Researcher: The target is a bacterial protein containing a LuxR-type helix-turn-helix domain, and the binder is a 91-residue minibinder.

Target sequence: MQDTCTTVAVPEAEQSRLCPLQAVLSTPRSVESYDQFSRVALSLFRFIGAAYATGASDCWEAAYRFADETPDIADGALLVARAAALVRILRRGRSCELCFMPPSCRRLSKDETELMRLLTVARSRQPGELESVVCQFVGSGKQDATTRAVNALALC

Starting binder: MSVQVHKWKRIKGFFILIIVRSDEGKELTKEEAEKILDEVVEELKKMSEEELRKLSKKSIDEDGVPTKKSKAVVEIEVWNPKTGLPDDKER

This is the structural model for those sequences.
Amino acid sequence: MQDTCTTVAVPEAEQSRLCPLQAVLSTPRSVESYDQFSRVALSLFRFIGAAYATGASDCWEAAYRFADETPDIADGALLVARAAALVRILRRGRSCELCFMPPSCRRLSKDETELMRLLTVARSRQPGELESVVCQFVGSGKQDATTRAVNALALC
Amino acid sequence: MSVQVHKWKRIKGFFILIIVRSDEGKELTKEEAEKILDEVVEELKKMSEEELRKLSKKSIDEDGVPTKKSKAVVEIEVWNPKTGLPDDKER
Repeated sequence: MQDTCTTVAVPEAEQSRLCPLQAVLSTPRSVESYDQFSRVALSLFRFIGAAYATGASDCWEAAYRFADETPDIADGALLVARAAALVRILRRGRSCELCFMPPSCRRLSKDETELMRLLTVARSRQPGELESVVCQFVGSGKQDATTRAVNALALC
Repeated sequence: MSVQVHKWKRIKGFFILIIVRSDEGKELTKEEAEKILDEVVEELKKMSEEELRKLSKKSIDEDGVPTKKSKAVVEIEVWNPKTGLPDDKER
């Protein structure tokens, strides 16, 4: 009675009426689905996001320690700085604060999924697409700064 | 209709993400969600360090088990930087 038909019809119908950002935890994505660079960037976004949200220096120290301990990072301090620059700009350029999951979480929030899409597009080097995605993230006054920050991160 | 609010808090050395979102098919206003969020924060502040440690272990093992509260779903993710370092994330 209630299991198969309800599951198939109701979630998809309800999802089609939702703004993408409102379905954050009902549309799980796996961290493992991303390449190594993206997973490293996501971890840094999470440490940095927690640092900004809590004001705790422990979170900054964890970000730098993670970068230092990751074996394929040529310049961990630069990577942290560029990830932080992007997070800082996004915090100021959005009306709603981004929801970052804890660093150990295997699921992505919807905000994190969109941020990973932004990074993926920047790494693909398709410029028209990047500007379109940036517009979805930030207001008009922050688009250039956001584009520069994500491109800088993508070049690492 | 699809409202979500969240907040990070540092409580007794634990970093806690609280997410409050609309339960499926329910109408939740932003004001109601913020009130629920504030209530959950106050409940967490009353917990002992041992109770928070149990939540931290549960969050790692169960990926932040959701709880229904009125018209909302409440998810709590607890992170301890000393035990949940990123080198454990690949496992």

Where do they meet?

Modeller: The site combines a helical surface, roughly target S43 to E69, with a loop running from E97 to R107. The binder lays its strands and loops against both. All structures and binding effects here are computed by a model, not measured. Each variant is compared with the parent, the best design up to that point.

Researcher: With E24→D, would the binder hold the target more firmly?

Modeller: No, about as firmly as before in the prediction. Binder position 24 lies in a loop, and neither acid keeps a stable contact with the target, although the binder settles a little differently. The parent stays.

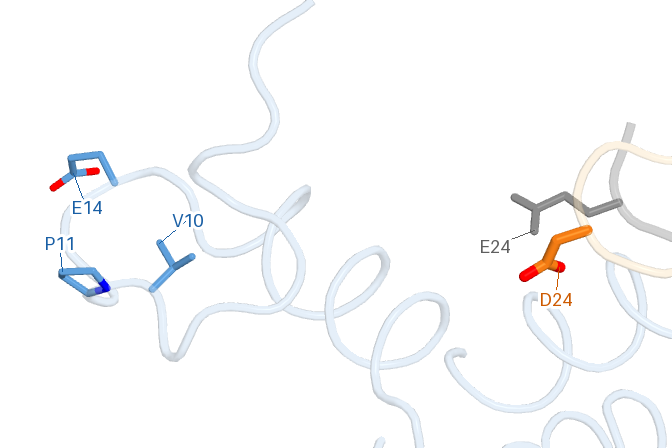
E24→D near target V10, P11 and E14, with the old side chain gray, the new one orange and target residues blue. The close-ups each come from a single predicted structure, whose polar contacts are dashed; the text goes by what most predictions agree on, which may be fewer bonds.

Researcher: Compared with the parent, does P81→A improve binding?

Modeller: No, predicted binding declines. Binder P81, in a loop, only grazes target R65, yet with alanine the model cannot place the binder with confidence. So light a contact hardly explains that, but proline restricts the backbone and may hold this loop in shape. We keep P81.

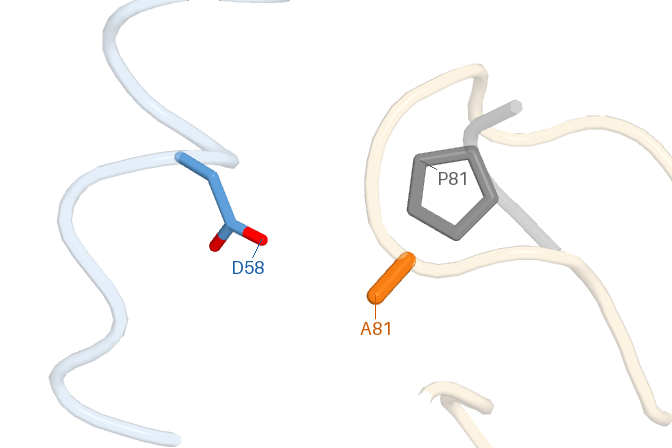
P81→A, shown with target D58.

Researcher: If we make S2→D, do we lose affinity?

Modeller: No, predicted affinity is kept. The binder repositions, but neither serine nor aspartate in its N-terminal loop finds a lasting partner on the target. The added charge is not carried forward.

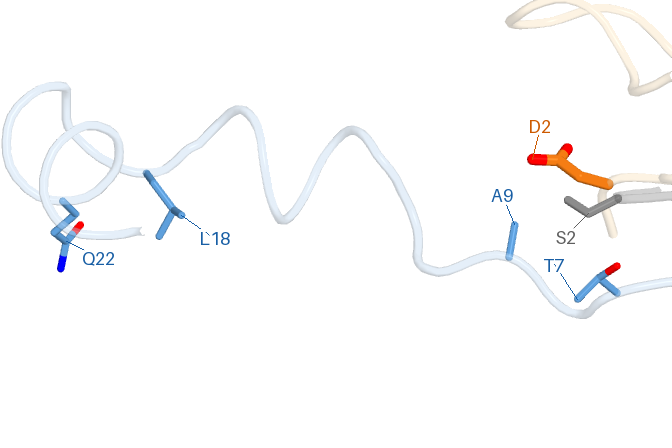
S2→D, shown with target T7, A9, L18 and Q22.

Researcher: Would the neutral amide, S2→N, give a firmer hold?

Modeller: No, the modelled hold is about the same. Again the binder moves while this residue stays unengaged, so the position seems indifferent to these small polar side chains. S2 remains.

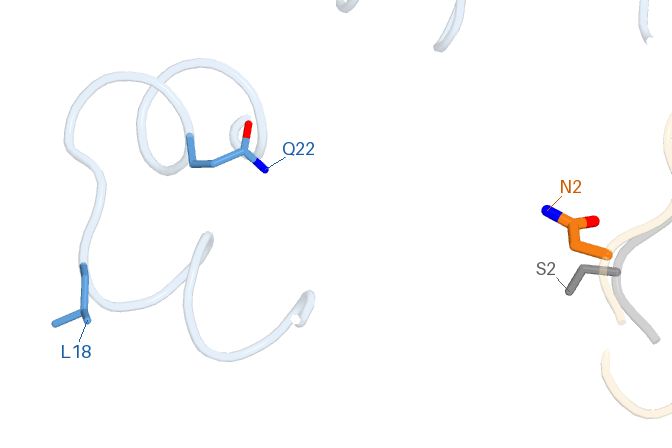
S2→N, shown with target L18 and Q22.

Researcher: Does R10→Y bind better than the parent?

Modeller: No, predicted binding declines sharply. From the binder's first strand, R10 rests against target A56 and forms a salt bridge with D58. With tyrosine, no reliable arrangement of the complex emerges. A rigid, uncharged ring probably cannot replace a flexible cation reaching for that acid, so R10 stays.

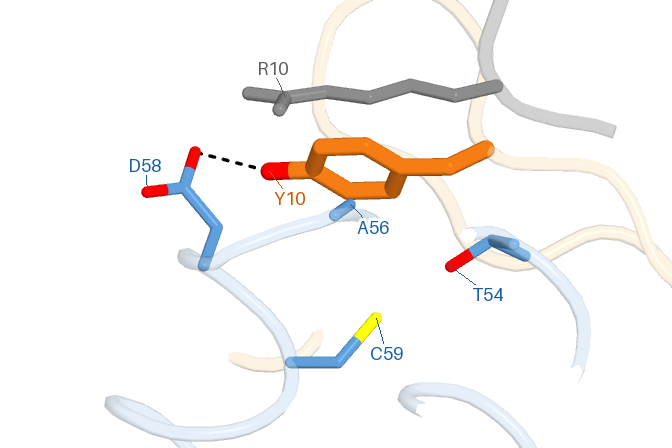
R10→Y, shown with target T54, A56, D58 and C59.

Researcher: Does W8→Q cost us affinity?

Modeller: No, we gain a great deal of predicted affinity. Binder W8, also on the first strand, lies against target A53 and P102 and hydrogen-bonds to the backbone of F100. Glutamine retains only the A53 contact, but the binder reseats, bringing its R10 against target T54 and its W79 against A50. The bulky indole may have been preventing a better overall fit. This variant becomes the parent.

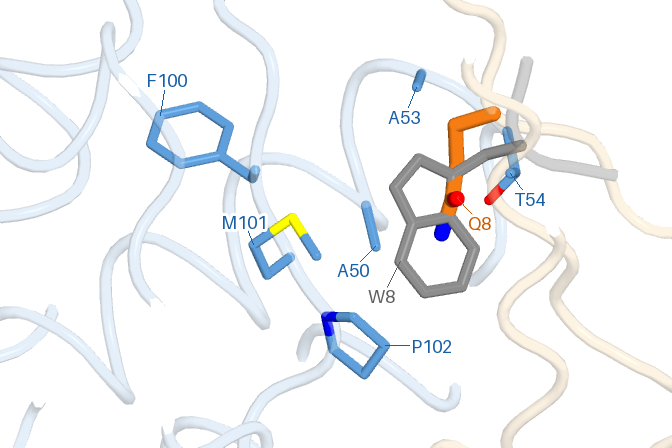
W8→Q, shown with target A50, A53, T54, F100, M101 and P102.

Researcher: Would Q4→E make that new parent hold more firmly?

Modeller: No, less firmly, according to the model. Neither residue at this first-strand position touches the target consistently, so the contacts do not explain the decline. We keep Q4.

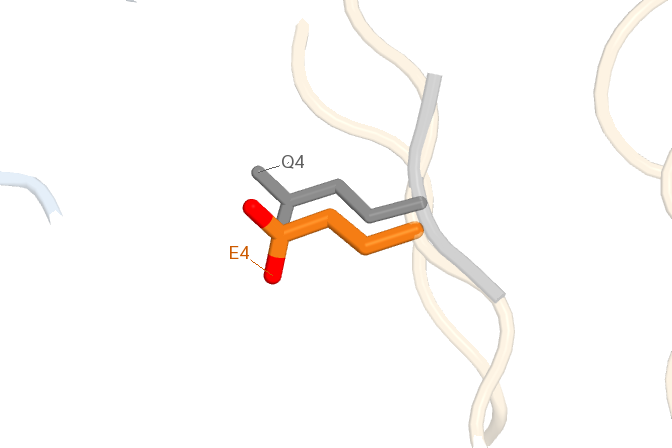
Q4→E, with no target residue close enough to be drawn.

Researcher: Is binding improved by the pair Q4→E + P81→A?

Modeller: No, predicted binding falls far below the parent's. Binder P81 now sits against target D58, and alanine gives that up, while E4 still has no partner. As the binder shifts, its I19 leaves target M101 and its W79 leaves F47. The drop exceeds that with Q4→E alone, which again suggests that the proline supports the interface. Neither substitution is kept.

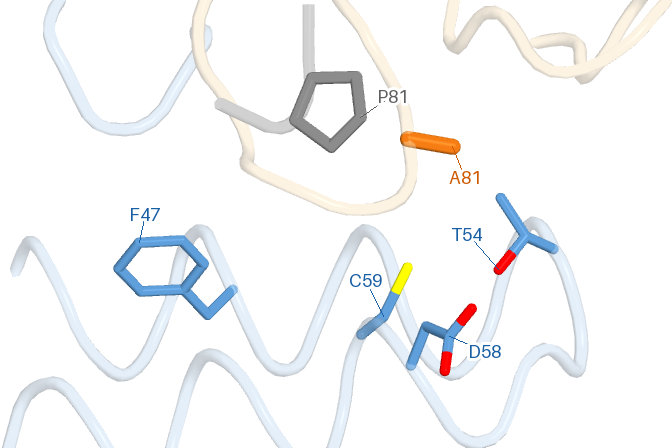
P81→A in the double variant, shown with target F47, T54, D58 and C59.

Researcher: If we make F15→V + L85→R, does affinity fall?

Modeller: No, predicted affinity rises. On the binder's second strand, F15 presses against target A50, T54, A56 and C59, whereas valine only brushes A50, T54 and C59. At loop position 85, leucine and arginine both just skim target S104. Binder Q8 also loses target A53, and R10 loses A56. Thinner contacts do not explain a gain, and neither substitution can be credited alone. Both enter the parent.

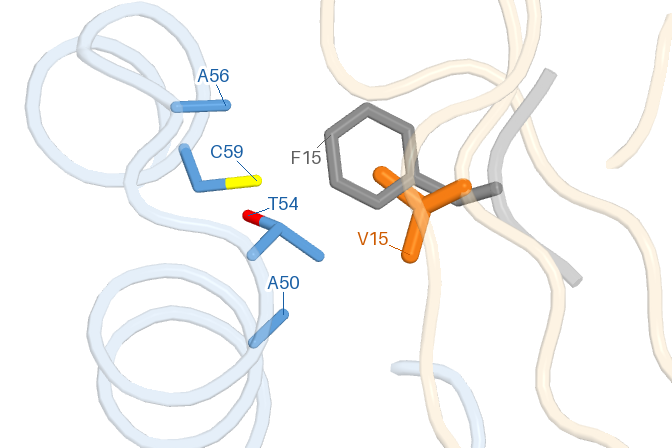
F15→V in the double variant, shown with target A50, T54, A56 and C59.

Researcher: Had E77→H been chosen next, would the hold be firmer?

Modeller: Yes, the computed hold is firmer. Binder E77, on the fourth strand, touches target P102 and pairs with R107. Histidine gives up that salt bridge but lies against both M101 and P102, a nonpolar stretch that plausibly prefers a largely neutral ring to a carboxylate.

The binder also adjusts: its Q8 regains target A53, D63 meets C105, and R85 forms a salt bridge with E69. In exchange, binder H6 leaves target E97, and K82 loses a backbone hydrogen bond to R65. H77 is carried forward.

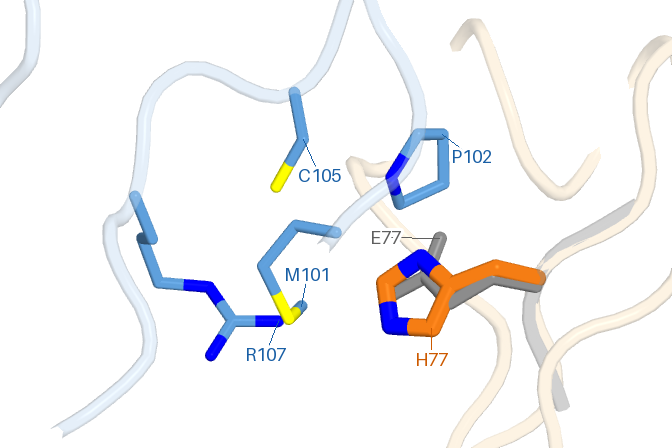
E77→H, shown with target M101, P102, C105 and R107.

Researcher: Against that parent, does H6→E improve binding?

Modeller: No, predicted binding is on a par. Binder H6, on the first strand, touches target C99 and hydrogen-bonds to the L98 backbone. Glutamate keeps C99 but drops the bond and approaches the like-charged target D111. Elsewhere, binder K82 recovers its bond to target R65, while P86 leaves P103. The histidine's bond seems dispensable, though the parent is unchanged.

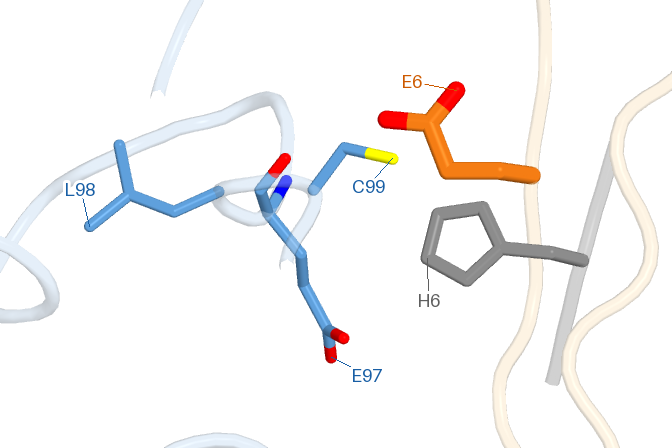
H6→E, shown with target E97, L98 and C99.

Researcher: Do we lose affinity with V15→H?

Modeller: Yes, modelled affinity falls. Histidine makes fuller contact with target A50 and T54 than valine does, but the binder's late loop rearranges. Its K82 and G84 gain backbone hydrogen bonds to target R65 and S104, while P81 loses its bond to R65, R85 its salt bridge with E69, and P86 its contact with S43. A larger, more polar group here may unsettle the fit farther away. V15 stays.

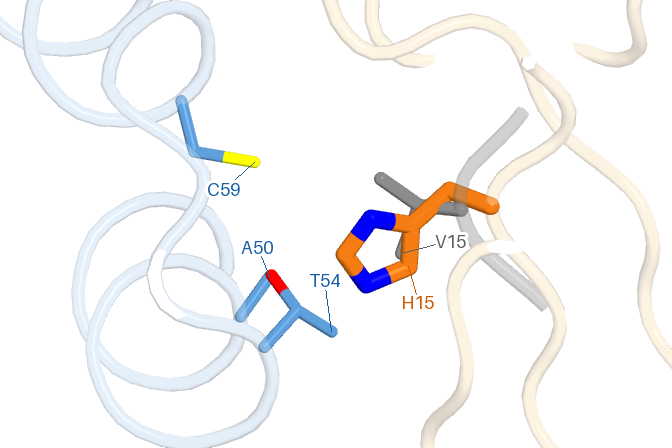
V15→H, shown with target A50, T54 and C59.

Researcher: Would D63→L + G84→Y hold the target more firmly?

Modeller: No, about as firmly in the prediction. Both positions are in binder loops. D63 touches target C105, hydrogen-bonds with R106 and R107 and forms a salt bridge with R107, all of which leucine forfeits. G84 scarcely reaches target F47, whereas tyrosine lies against F47, P103 and S104.

In the altered arrangement, binder P86 loses target S43, F47 and P103, and R85 nears the like-charged R65, while K82 gains D58 and K89 bonds to R39. Gains and losses may cancel, but the pair cannot show either substitution's own effect. Neither is adopted.

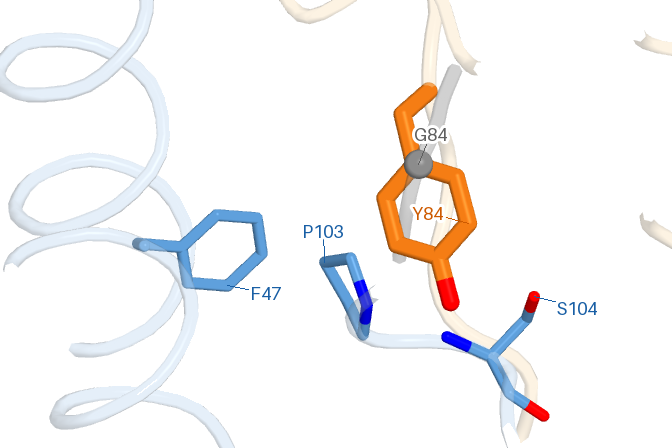
G84→Y in the double variant, shown with target F47, P103 and S104.

Researcher: Does the H6→K + P81→K variant bind better than the parent?

Modeller: No, predicted binding is far weaker. Binder K6 lies along target E97, L98 and C99, its hydrogen bond moving from the L98 backbone to that of E97. K81 forms a salt bridge with target D58 but lacks proline's contact with C59 and backbone bond to R65. Binder R10 also leaves target T54, D63 leaves C105, and P86 leaves S43. Losing the proline is a plausible cause, given the alanine variants, but K6 may contribute. Both are dropped.

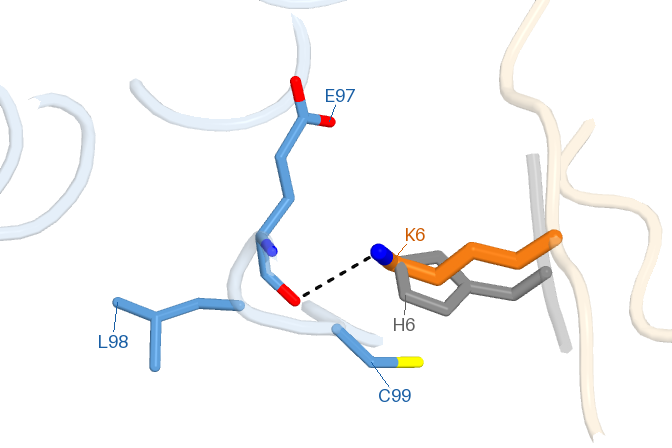
H6→K in the double variant, shown with target E97, L98 and C99.

Researcher: If we make K9→R, is affinity lost?

Modeller: No, computed affinity holds. Either cation at this first-strand position only grazes target T54, so the larger guanidinium group appears to have little to offer. Binder H6 regains target E97 without evident benefit, and K9 stays.

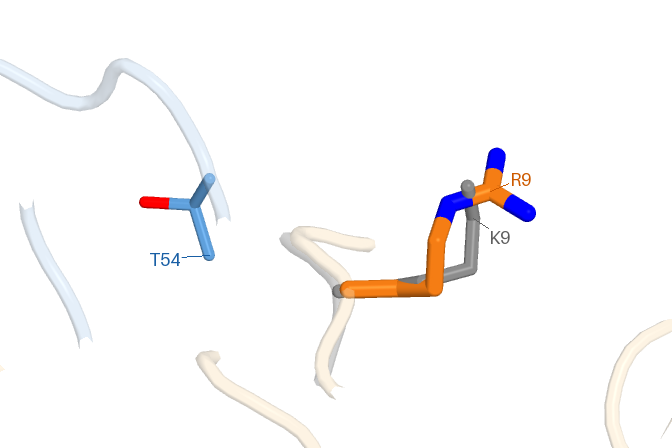
K9→R, shown with target T54.

Researcher: Would R10→K give a firmer hold?

Modeller: No, it is predicted to hold about as firmly. Like arginine, lysine lies against target T54 and A56 and forms the salt bridge with D58. Binder H6 picks up target E97, and K82 bonds to R65. Set beside the earlier tyrosine, this suggests that a long, positive side chain is what matters here. The parent retains R10.

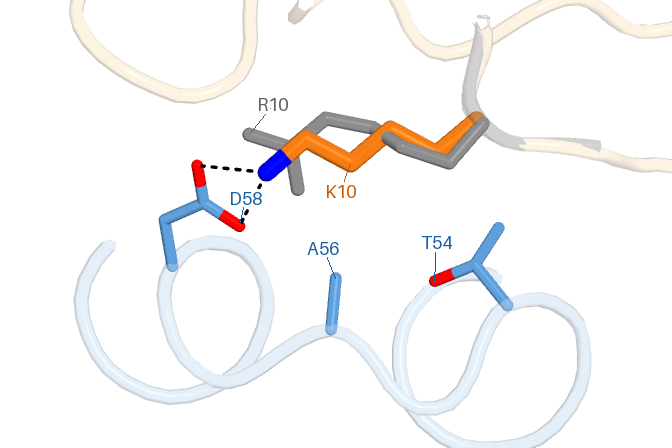
R10→K, shown with target T54, A56 and D58.

Researcher: Relative to the parent, does H6→I + E75→V improve binding?

Modeller: No, modelled binding declines. Binder I6 keeps target C99 without the bond to L98. On the fourth strand, E75 forms a salt bridge with target R107, whereas valine touches target L21 instead. Binder V73 gains target P20, but I19 loses M101, and D63 loses C105 and its backbone bond to R107. Since H6→E tolerated losing the L98 bond, a looser grip around R107 is a reasonable suspect, though the substitutions are not separated. Neither is kept.

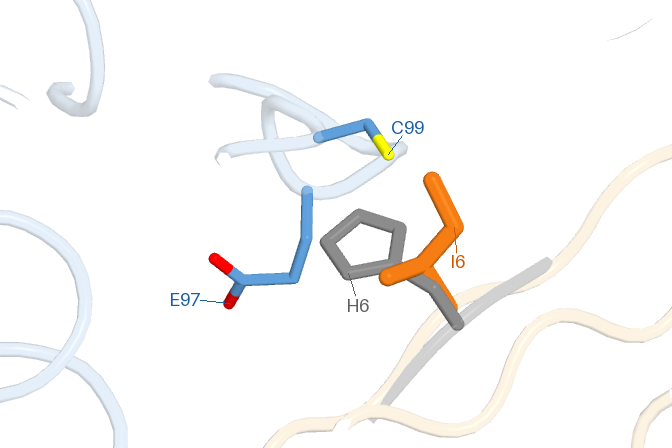
H6→I in the double variant, with the old binder laid onto the new pose, shown with target E97 and C99.

Researcher: Does P86→E cost affinity?

Modeller: No, predicted affinity is kept. Binder P86, in the late loop, nestles against target S43, F47, F66 and P103, while glutamate only skims F47, P103 and S104. The binder moves, bringing its D63 against target R106 and K82 against D58, which may compensate. The parent stands.

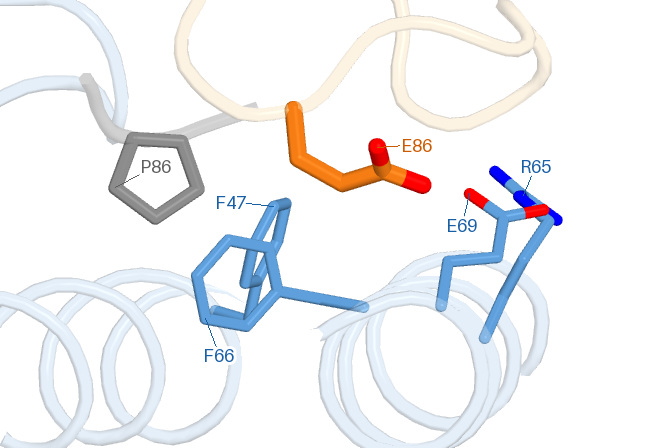
P86→E, with the old binder laid onto the new pose, shown with target F47, R65, F66 and E69.

Researcher: Which design is best overall?

Modeller: The one carrying W8→Q + F15→V + E77→H + L85→R. It is predicted to bind far better than the starting design, and its interface is modelled with confidence.

Final binder: MSVQVHKQKRIKGFVILIIVRSDEGKELTKEEAEKILDEVVEELKKMSEEELRKLSKKSIDEDGVPTKKSKAVVEIHVWNPKTGRPDDKER

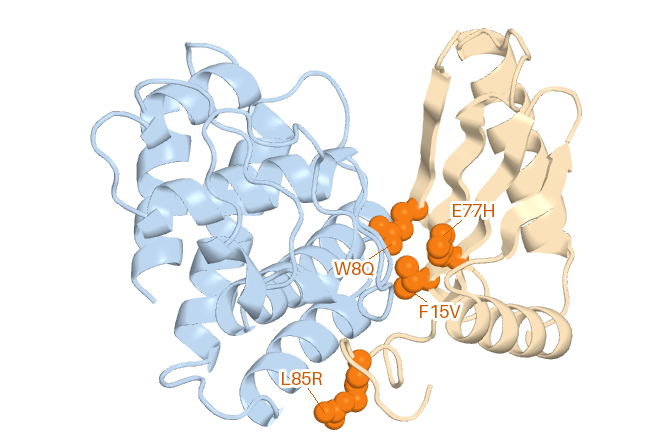
The whole final complex, with the target pale blue, the binder pale orange and side chains that differ from the start as orange spheres.

Researcher: What does this target want from a binder?

Modeller: The predictions favor nonpolar and ring side chains along the target's C99 to P103 stretch. Binder L17 and I19 cover C99 and M101, H77 covers M101 and P102, and W79 spans A50, P102 and P103. Of these, only position 77 is varied, and histidine fares better there than glutamate. Facing target A50, A53 and T54, moderate size is favored: glutamine over tryptophan at binder position 8, and valine over histidine at 15.

Around that core, the predictions favor arginine or lysine at binder position 10 for target D58, and proline at 81 beside D58 and C59. The best design also pairs binder D63 and E75 with target R107, and R85 with E69, though none of these is tested singly. Binder positions 2, 6, 9, 24 and 86 tolerate the single substitutions tried.

Avoid tyrosine at 10, glutamate at 4 and replacing P81. Avoid, too, judging a side chain by how much it touches, because here a residue with less contact can give a better predicted fit for the whole binder.